# Nanobody contacts on a ribonuclease P protein

A binder at this site had to meet two kinds of chemistry at once: a helical surface where nonpolar and aromatic groups lie among charged side chains, and an acidic C-terminal tail with backbone groups available for hydrogen bonding. The target was the protein component of ribonuclease P from a Clostridiales bacterium, and the binder was a nanobody. Every structure and outcome described here was computed, and none was measured in an experiment.

Target sequence: MLKTTQTLRWNYEFSRVYKRGKFATGRYLSVHCFKRSPSLKHNQTRIPIDIVRVGFTNGHGRRTAVARNRAKRLLRAAFSVYEPSVKKGYDIVFLMKATVDLPTYQEVEKELGRHLSKLDLLIDGE

Starting nanobody: DVQLQASGGGSVQAGGSLRLSCVASQNIIDRMMMGWYRQVPGSQRERVALIVARFSSLAGSVEGRFTISRDNAKNSIYLQMNNLKPEDSAVYYCRAIRGESYWGQGTQVTVSS

Numbering runs sequentially along each chain, with no antibody scheme applied. In the starting model, binder CDR2 residues 52–55 lay against the target helices, while binder M33, Y37, R47, R95 and I97 met the tail around target D124. Each round made substitutions in the nanobody and compared the result with the parent, the best design up to that point.

## CDR2 and the surrounding interface

Round 1 tested F55I, and predicted affinity fell sharply. In the parent, the CDR2 phenylalanine had rested against target Y82, G113, R114 and S117, but the variant could not be placed on the target with confidence. A glycine leaves an open patch on a helix, which a flat ring probably covered better than a branched isoleucine could.

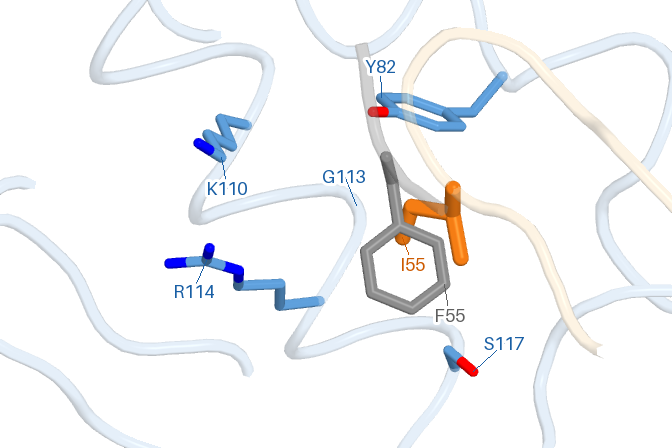
F55I near target Y82, G113, R114 and S117, with the old side chain in gray, the new one in orange and target residues in blue. The close-ups each come from a single predicted structure, whose polar contacts are dashed; the text counts only contacts that most of the models share.

In round 2, R54M+F55L was predicted to impair binding severely. Binder R54 had lain along target Q106, E109 and K110, holding E109 through both a salt bridge and a backbone hydrogen bond. The pair removed that charge and the neighboring ring, and no reliable pose remained. The damage could not be divided between them.

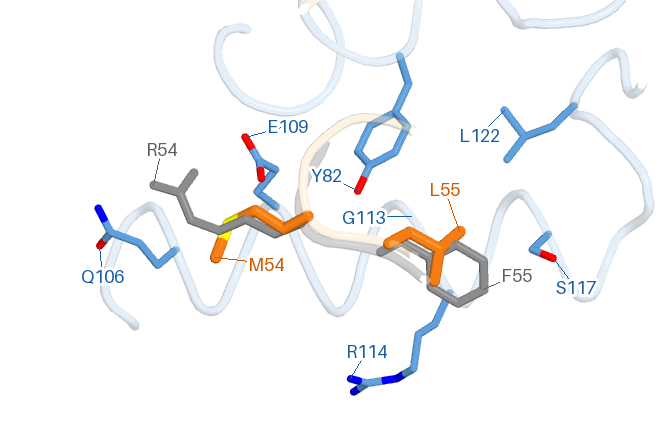
R54M+F55L with target Y82, Q106, E109, G113, R114 and S117.

M33V+R95H, in round 3, left predicted affinity about level. In CDR1, M33 had packed against target S85 and L122–D124, whereas the shorter valine only grazed S85 and I123. In CDR3, histidine lay against target D124 and G125 without the arginine's hydrogen bonds to their backbone. Binder Y37 moved its own backbone bond from D124 to G125, suggesting that the tail could be held in more than one way. The parent was kept.

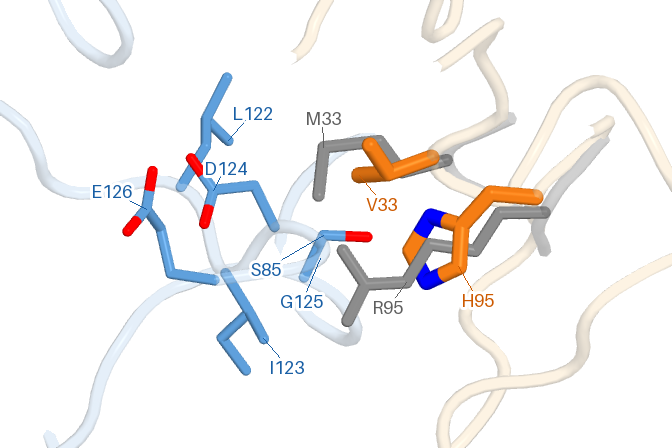
M33V+R95H beside target S85 and L122–E126.

Round 4 introduced R54L+F55M, which underperformed in silico. The model gave no trustworthy replacement for the arginine's hold on target E109 or the ring's packing over G113. Leucine and methionine are both hydrophobic, so nonpolar character alone was apparently insufficient for this pair of positions.

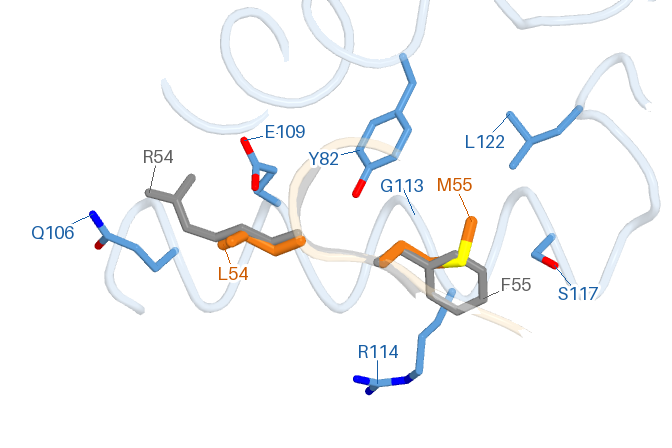
R54L+F55M with target Y82, Q106, E109, G113, R114 and S117.

The substitutions V52T+R54K of round 5 were expected to hurt binding badly. Binder V52 had packed against target Y82, and threonine put a hydroxyl in place of one of its methyl groups. Lysine kept the charge at 54 but lacked arginine's broad guanidinium group. Either change could explain why the pose became uncertain.

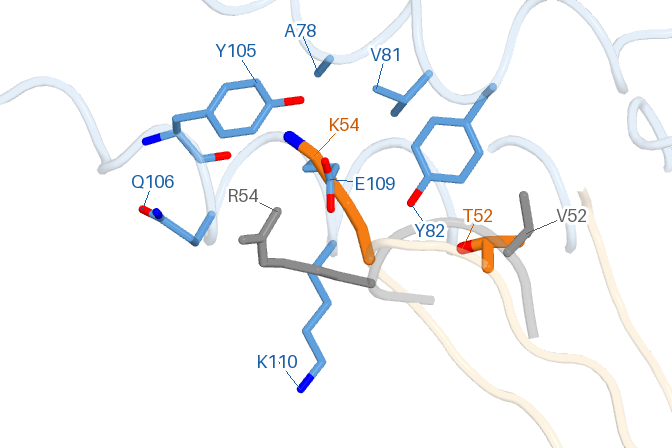
V52T+R54K laid onto the parent's pose, near target V81, Y82, Q106, E109 and K110.

With A53Y in round 6, predicted affinity dropped steeply. The CDR2 alanine had nestled among target V81, Y82 and E109, and the tyrosine variant had no dependable pose. The likeliest reading was that a large ring did not fit where the loop came so close to the helices.

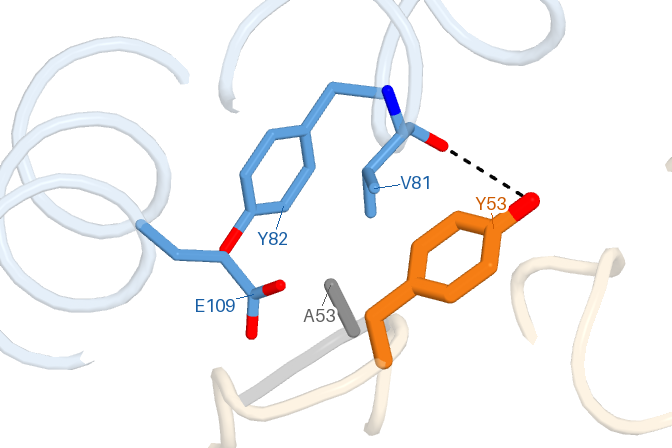
A53Y among target V81, Y82 and E109.

## CDR3 and the acidic tail

Round 7 made the single substitution I97W, which outperformed the parent in silico and replaced it. The CDR3 isoleucine had packed against target I123 and D124, while tryptophan packed only against I123. Binder M33 also lost its contact with I123, and Y37 its hydrogen bond to the D124 backbone. A broad ring may have covered I123 better, but the contacts alone did not explain the gain.

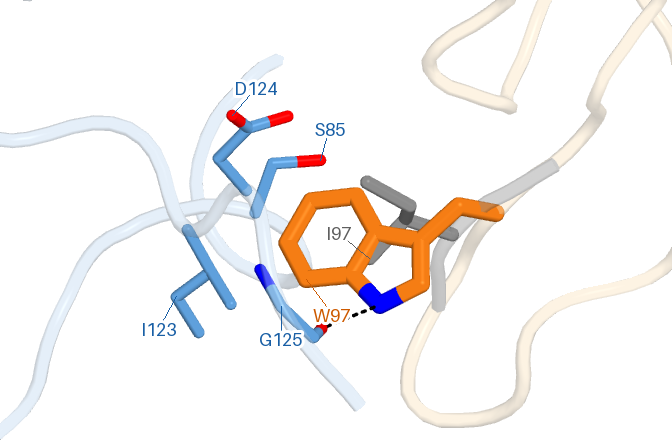
I97W beside target S85, I123, D124 and G125.

R54Y+W97M followed in round 8 with little predicted effect on binding, and was not kept. Tyrosine gave up the salt bridge to target E109 but retained the backbone hydrogen bond and packed against Y105, Q106 and E109. Methionine met target P84 instead of I123. The pose shifted, and binder R47 gained hydrogen bonds to the tail's backbone. A positive charge at 54 was thus dispensable, at least in this combination.

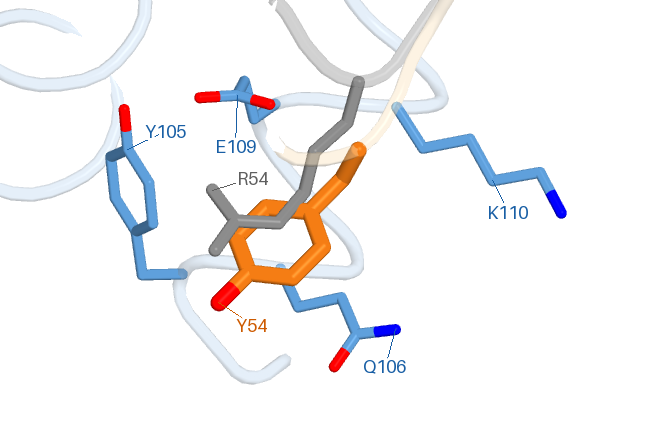
R54Y against target Y105, Q106, E109 and K110.

In round 9, G99L+S101L performed much like the parent in silico, and the parent stayed. Both CDR3 residues had only brushed target E126. L99 lightly touched target L2 and P84, and L101 touched G125 and E126 just as lightly. Binder M33 regained I123 and W97 bonded to the backbone of target P84, but the leucines themselves seemed to find little surface to bury.

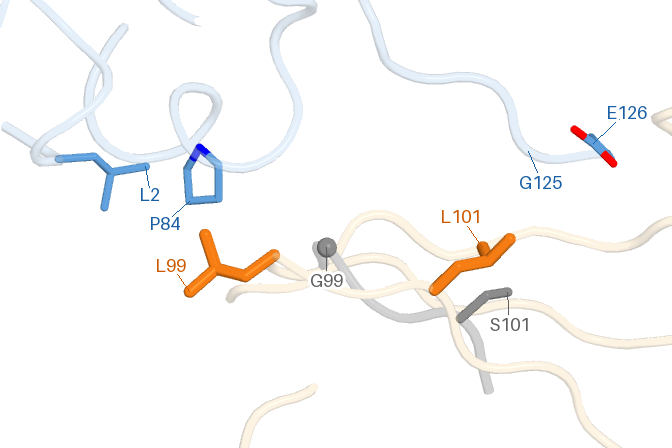
G99L+S101L near target L2, P84, G125 and E126.

Predicted affinity rose with S57E+W97Y in round 10, and this design became the parent. S57 in CDR2 had made no lasting contact, whereas the longer glutamate reached target S117 with a hydrogen bond. Tyrosine at 97 kept the packing on target I123 and added S85. Binder S101 gained a bond to the backbone of target E126, and M33 traded L122 for I123, while R54 lost touch with K110. Either substitution, or both, could have supplied the benefit.

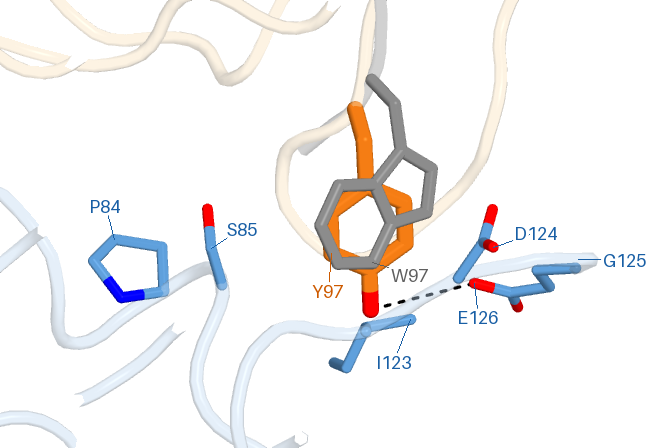
W97Y with target P84, S85 and I123–E126.

Round 11 combined F55S+R95Q and underperformed by a wide margin in silico, with no credible pose. Binder R95 had been in only light contact with the tail in this parent, while F55 had still covered target Y82, G113, R114 and S117. Given round 1, exchanging that ring for a small polar group was the likelier cause, though the two were not separated.

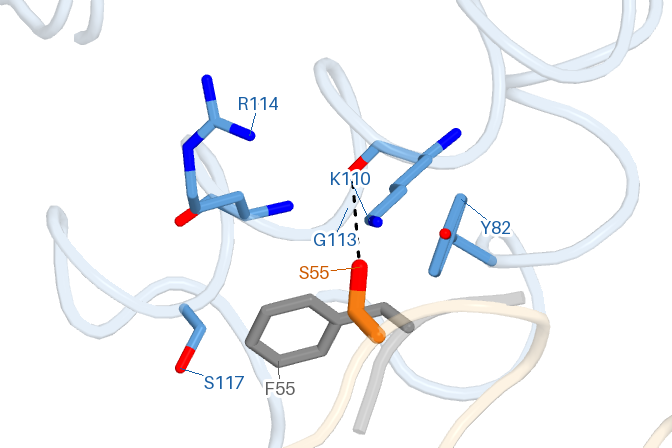
F55S near target Y82, G113, R114 and S117.

Y97R+G99L, in round 12, was predicted to impair binding. Arginine stayed against target I123 and formed a salt bridge with E126, but the packing on S85 disappeared, as did binder S101's bond to the E126 backbone. Position 99 merely skimmed target P84 before and after. Since G99L had been tolerated in round 9, suspicion fell on the arginine: a probably exposed ion pair may have been a poor trade for the ring.

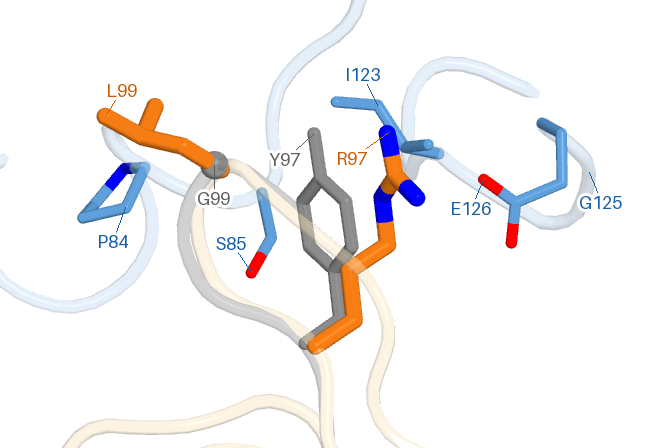
Y97R+G99L near target P84, S85, I123, G125 and E126.

## The surface around target Y82 and the edge of the tail

Round 13 brought M33Q+V52H, and predicted affinity fell a long way. Binder M33 had packed against target S85 and I123, and V52 against Y82. With both made polar, the model no longer settled on a convincing complex. Burying polar groups without partners is costly, which could account for this and for the threonine variant of round 5, although neither round isolated position 52.

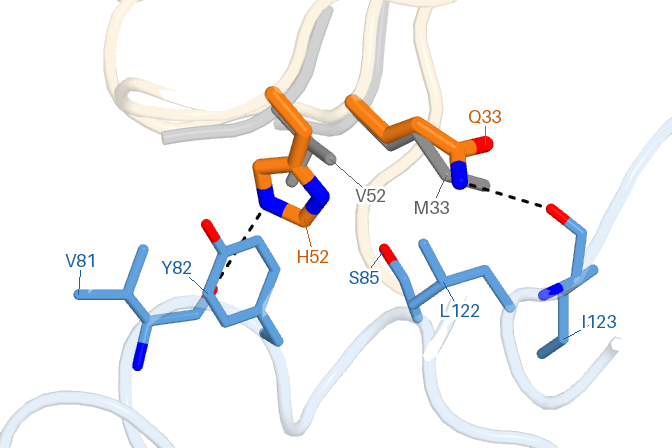
M33Q+V52H among target V81, Y82, S85, L122 and I123.

S101D in round 14 was expected neither to help nor to hurt, and was set aside. The serine's hydrogen bond to the backbone of target E126 gave way to a faint contact with G125. Meanwhile binder R95 bonded to the backbone of target I123 and W103 packed against G125, perhaps making up the difference.

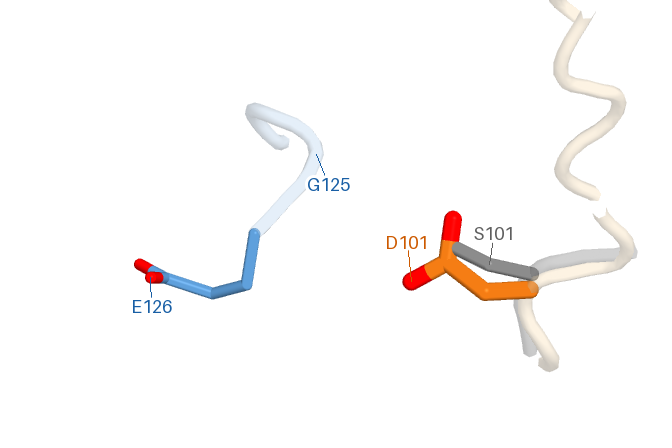
S101D beside target G125 and E126.

The parent also stayed after round 15, in which G99S+S101N left predicted binding essentially unchanged. S99 lost the glycine's slight contact with target P84, and N101 sat loosely by G125 and E126 without the serine's hydrogen bond. Binder R95 picked up a bond to the backbone of target D124. Again, the contacts along the tail looked interchangeable.

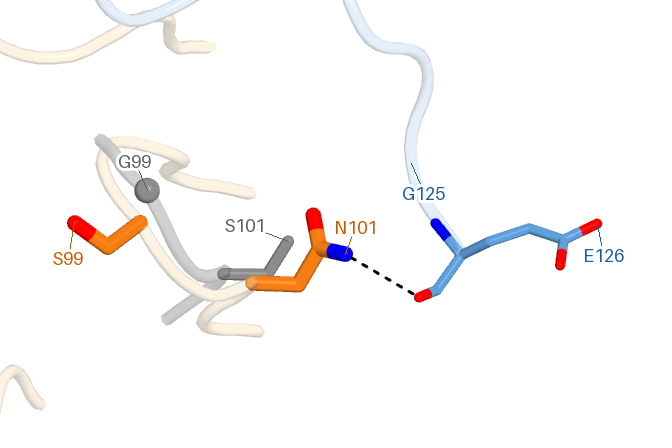
G99S+S101N beside target G125 and E126.

In round 16, V52F roughly matched the parent in silico and was not adopted. Phenylalanine extended the valine's contact with target Y82 to S85 and L122. However, binder M33 left S85 and I123 for D124, and Y37 switched a hydrogen bond from D124 to E126. The ring fitted, but it may have displaced as much packing as it added.

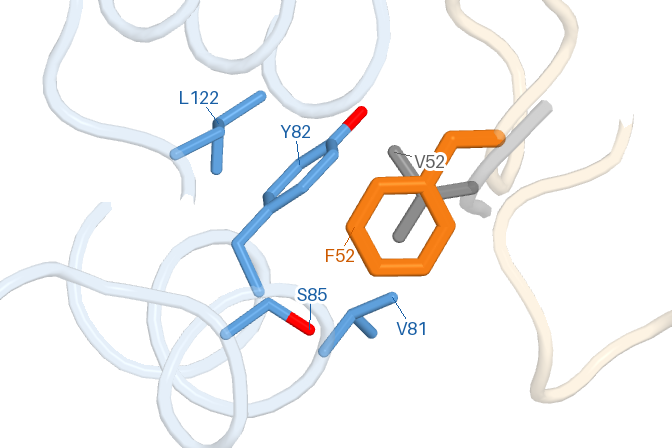
V52F against target V81, Y82, S85 and L122.

Round 17 paired V52I+A53G, which was predicted to improve binding and was carried forward. Isoleucine packed against target V81 as well as Y82, while glycine gave up the alanine's packing and barely reached V81 and E109. Binder W103 gained a hydrogen bond to target E126 as S101 lost its own, and M33 lost I123. Removing the methyl at 53 may have made room for the larger residue at 52, but neither change was tested alone.

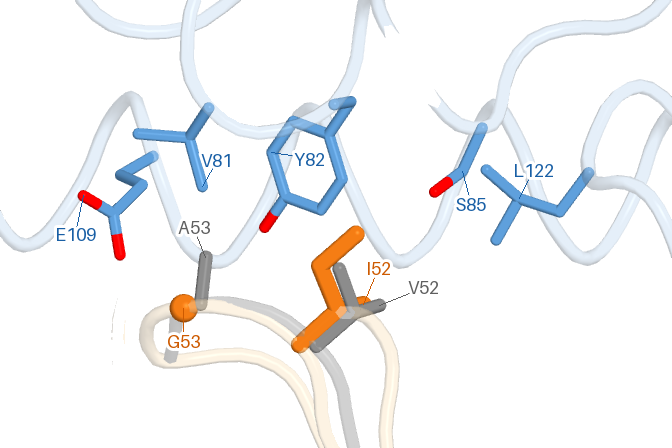
V52I+A53G with target V81, Y82, S85, E109 and L122.

## The resulting complex

The round 17 design was the best overall. It differed from the start by V52I+A53G+S57E+I97Y, had a confidently modelled interface and was predicted to bind far better.

Final nanobody: DVQLQASGGGSVQAGGSLRLSCVASQNIIDRMMMGWYRQVPGSQRERVALIIGRFSELAGSVEGRFTISRDNAKNSIYLQMNNLKPEDSAVYYCRAYRGESYWGQGTQVTVSS

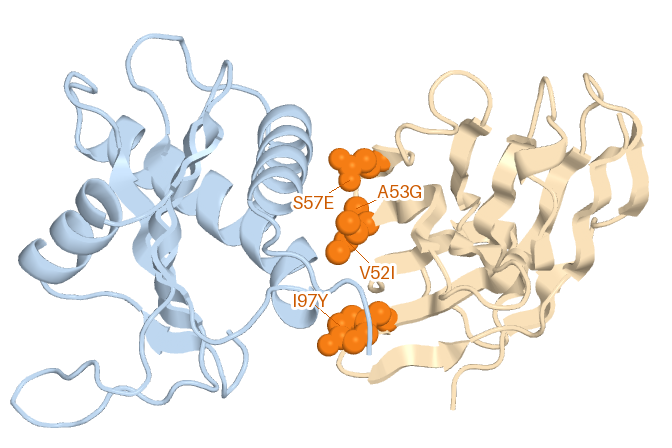
The whole final complex, with the target in pale blue, the binder in pale orange and side chains that differ from the start as orange spheres.

## What the predictions favored

On the target helices, the predictions favored a close-fitting CDR2. The clearest preference was for phenylalanine at binder position 55, over target Y82, G113, R114 and S117, since every variant without it fared worse. Position 53 suited a very small residue, and 52 a nonpolar one against target V81 and Y82. Arginine at 54 paired with target E109, although tyrosine served in one combination. Glutamate at 57 added a hydrogen bond to target S117.

At the tail, they favored an aromatic residue at binder position 97 against target I123. Framework R47 and Y37 held target D124 in the final model, but neither was varied. R95 and W103 added hydrogen bonds to the tail, and M33 and R98 packed on target S85 and P84, respectively. Positions 99 and 101 tolerated changes without gaining from them.

The changes to avoid were removing the ring at 55 and adding bulk at 53. Polar residues at 52 and arginine at 97 were also disfavored, though only in paired substitutions.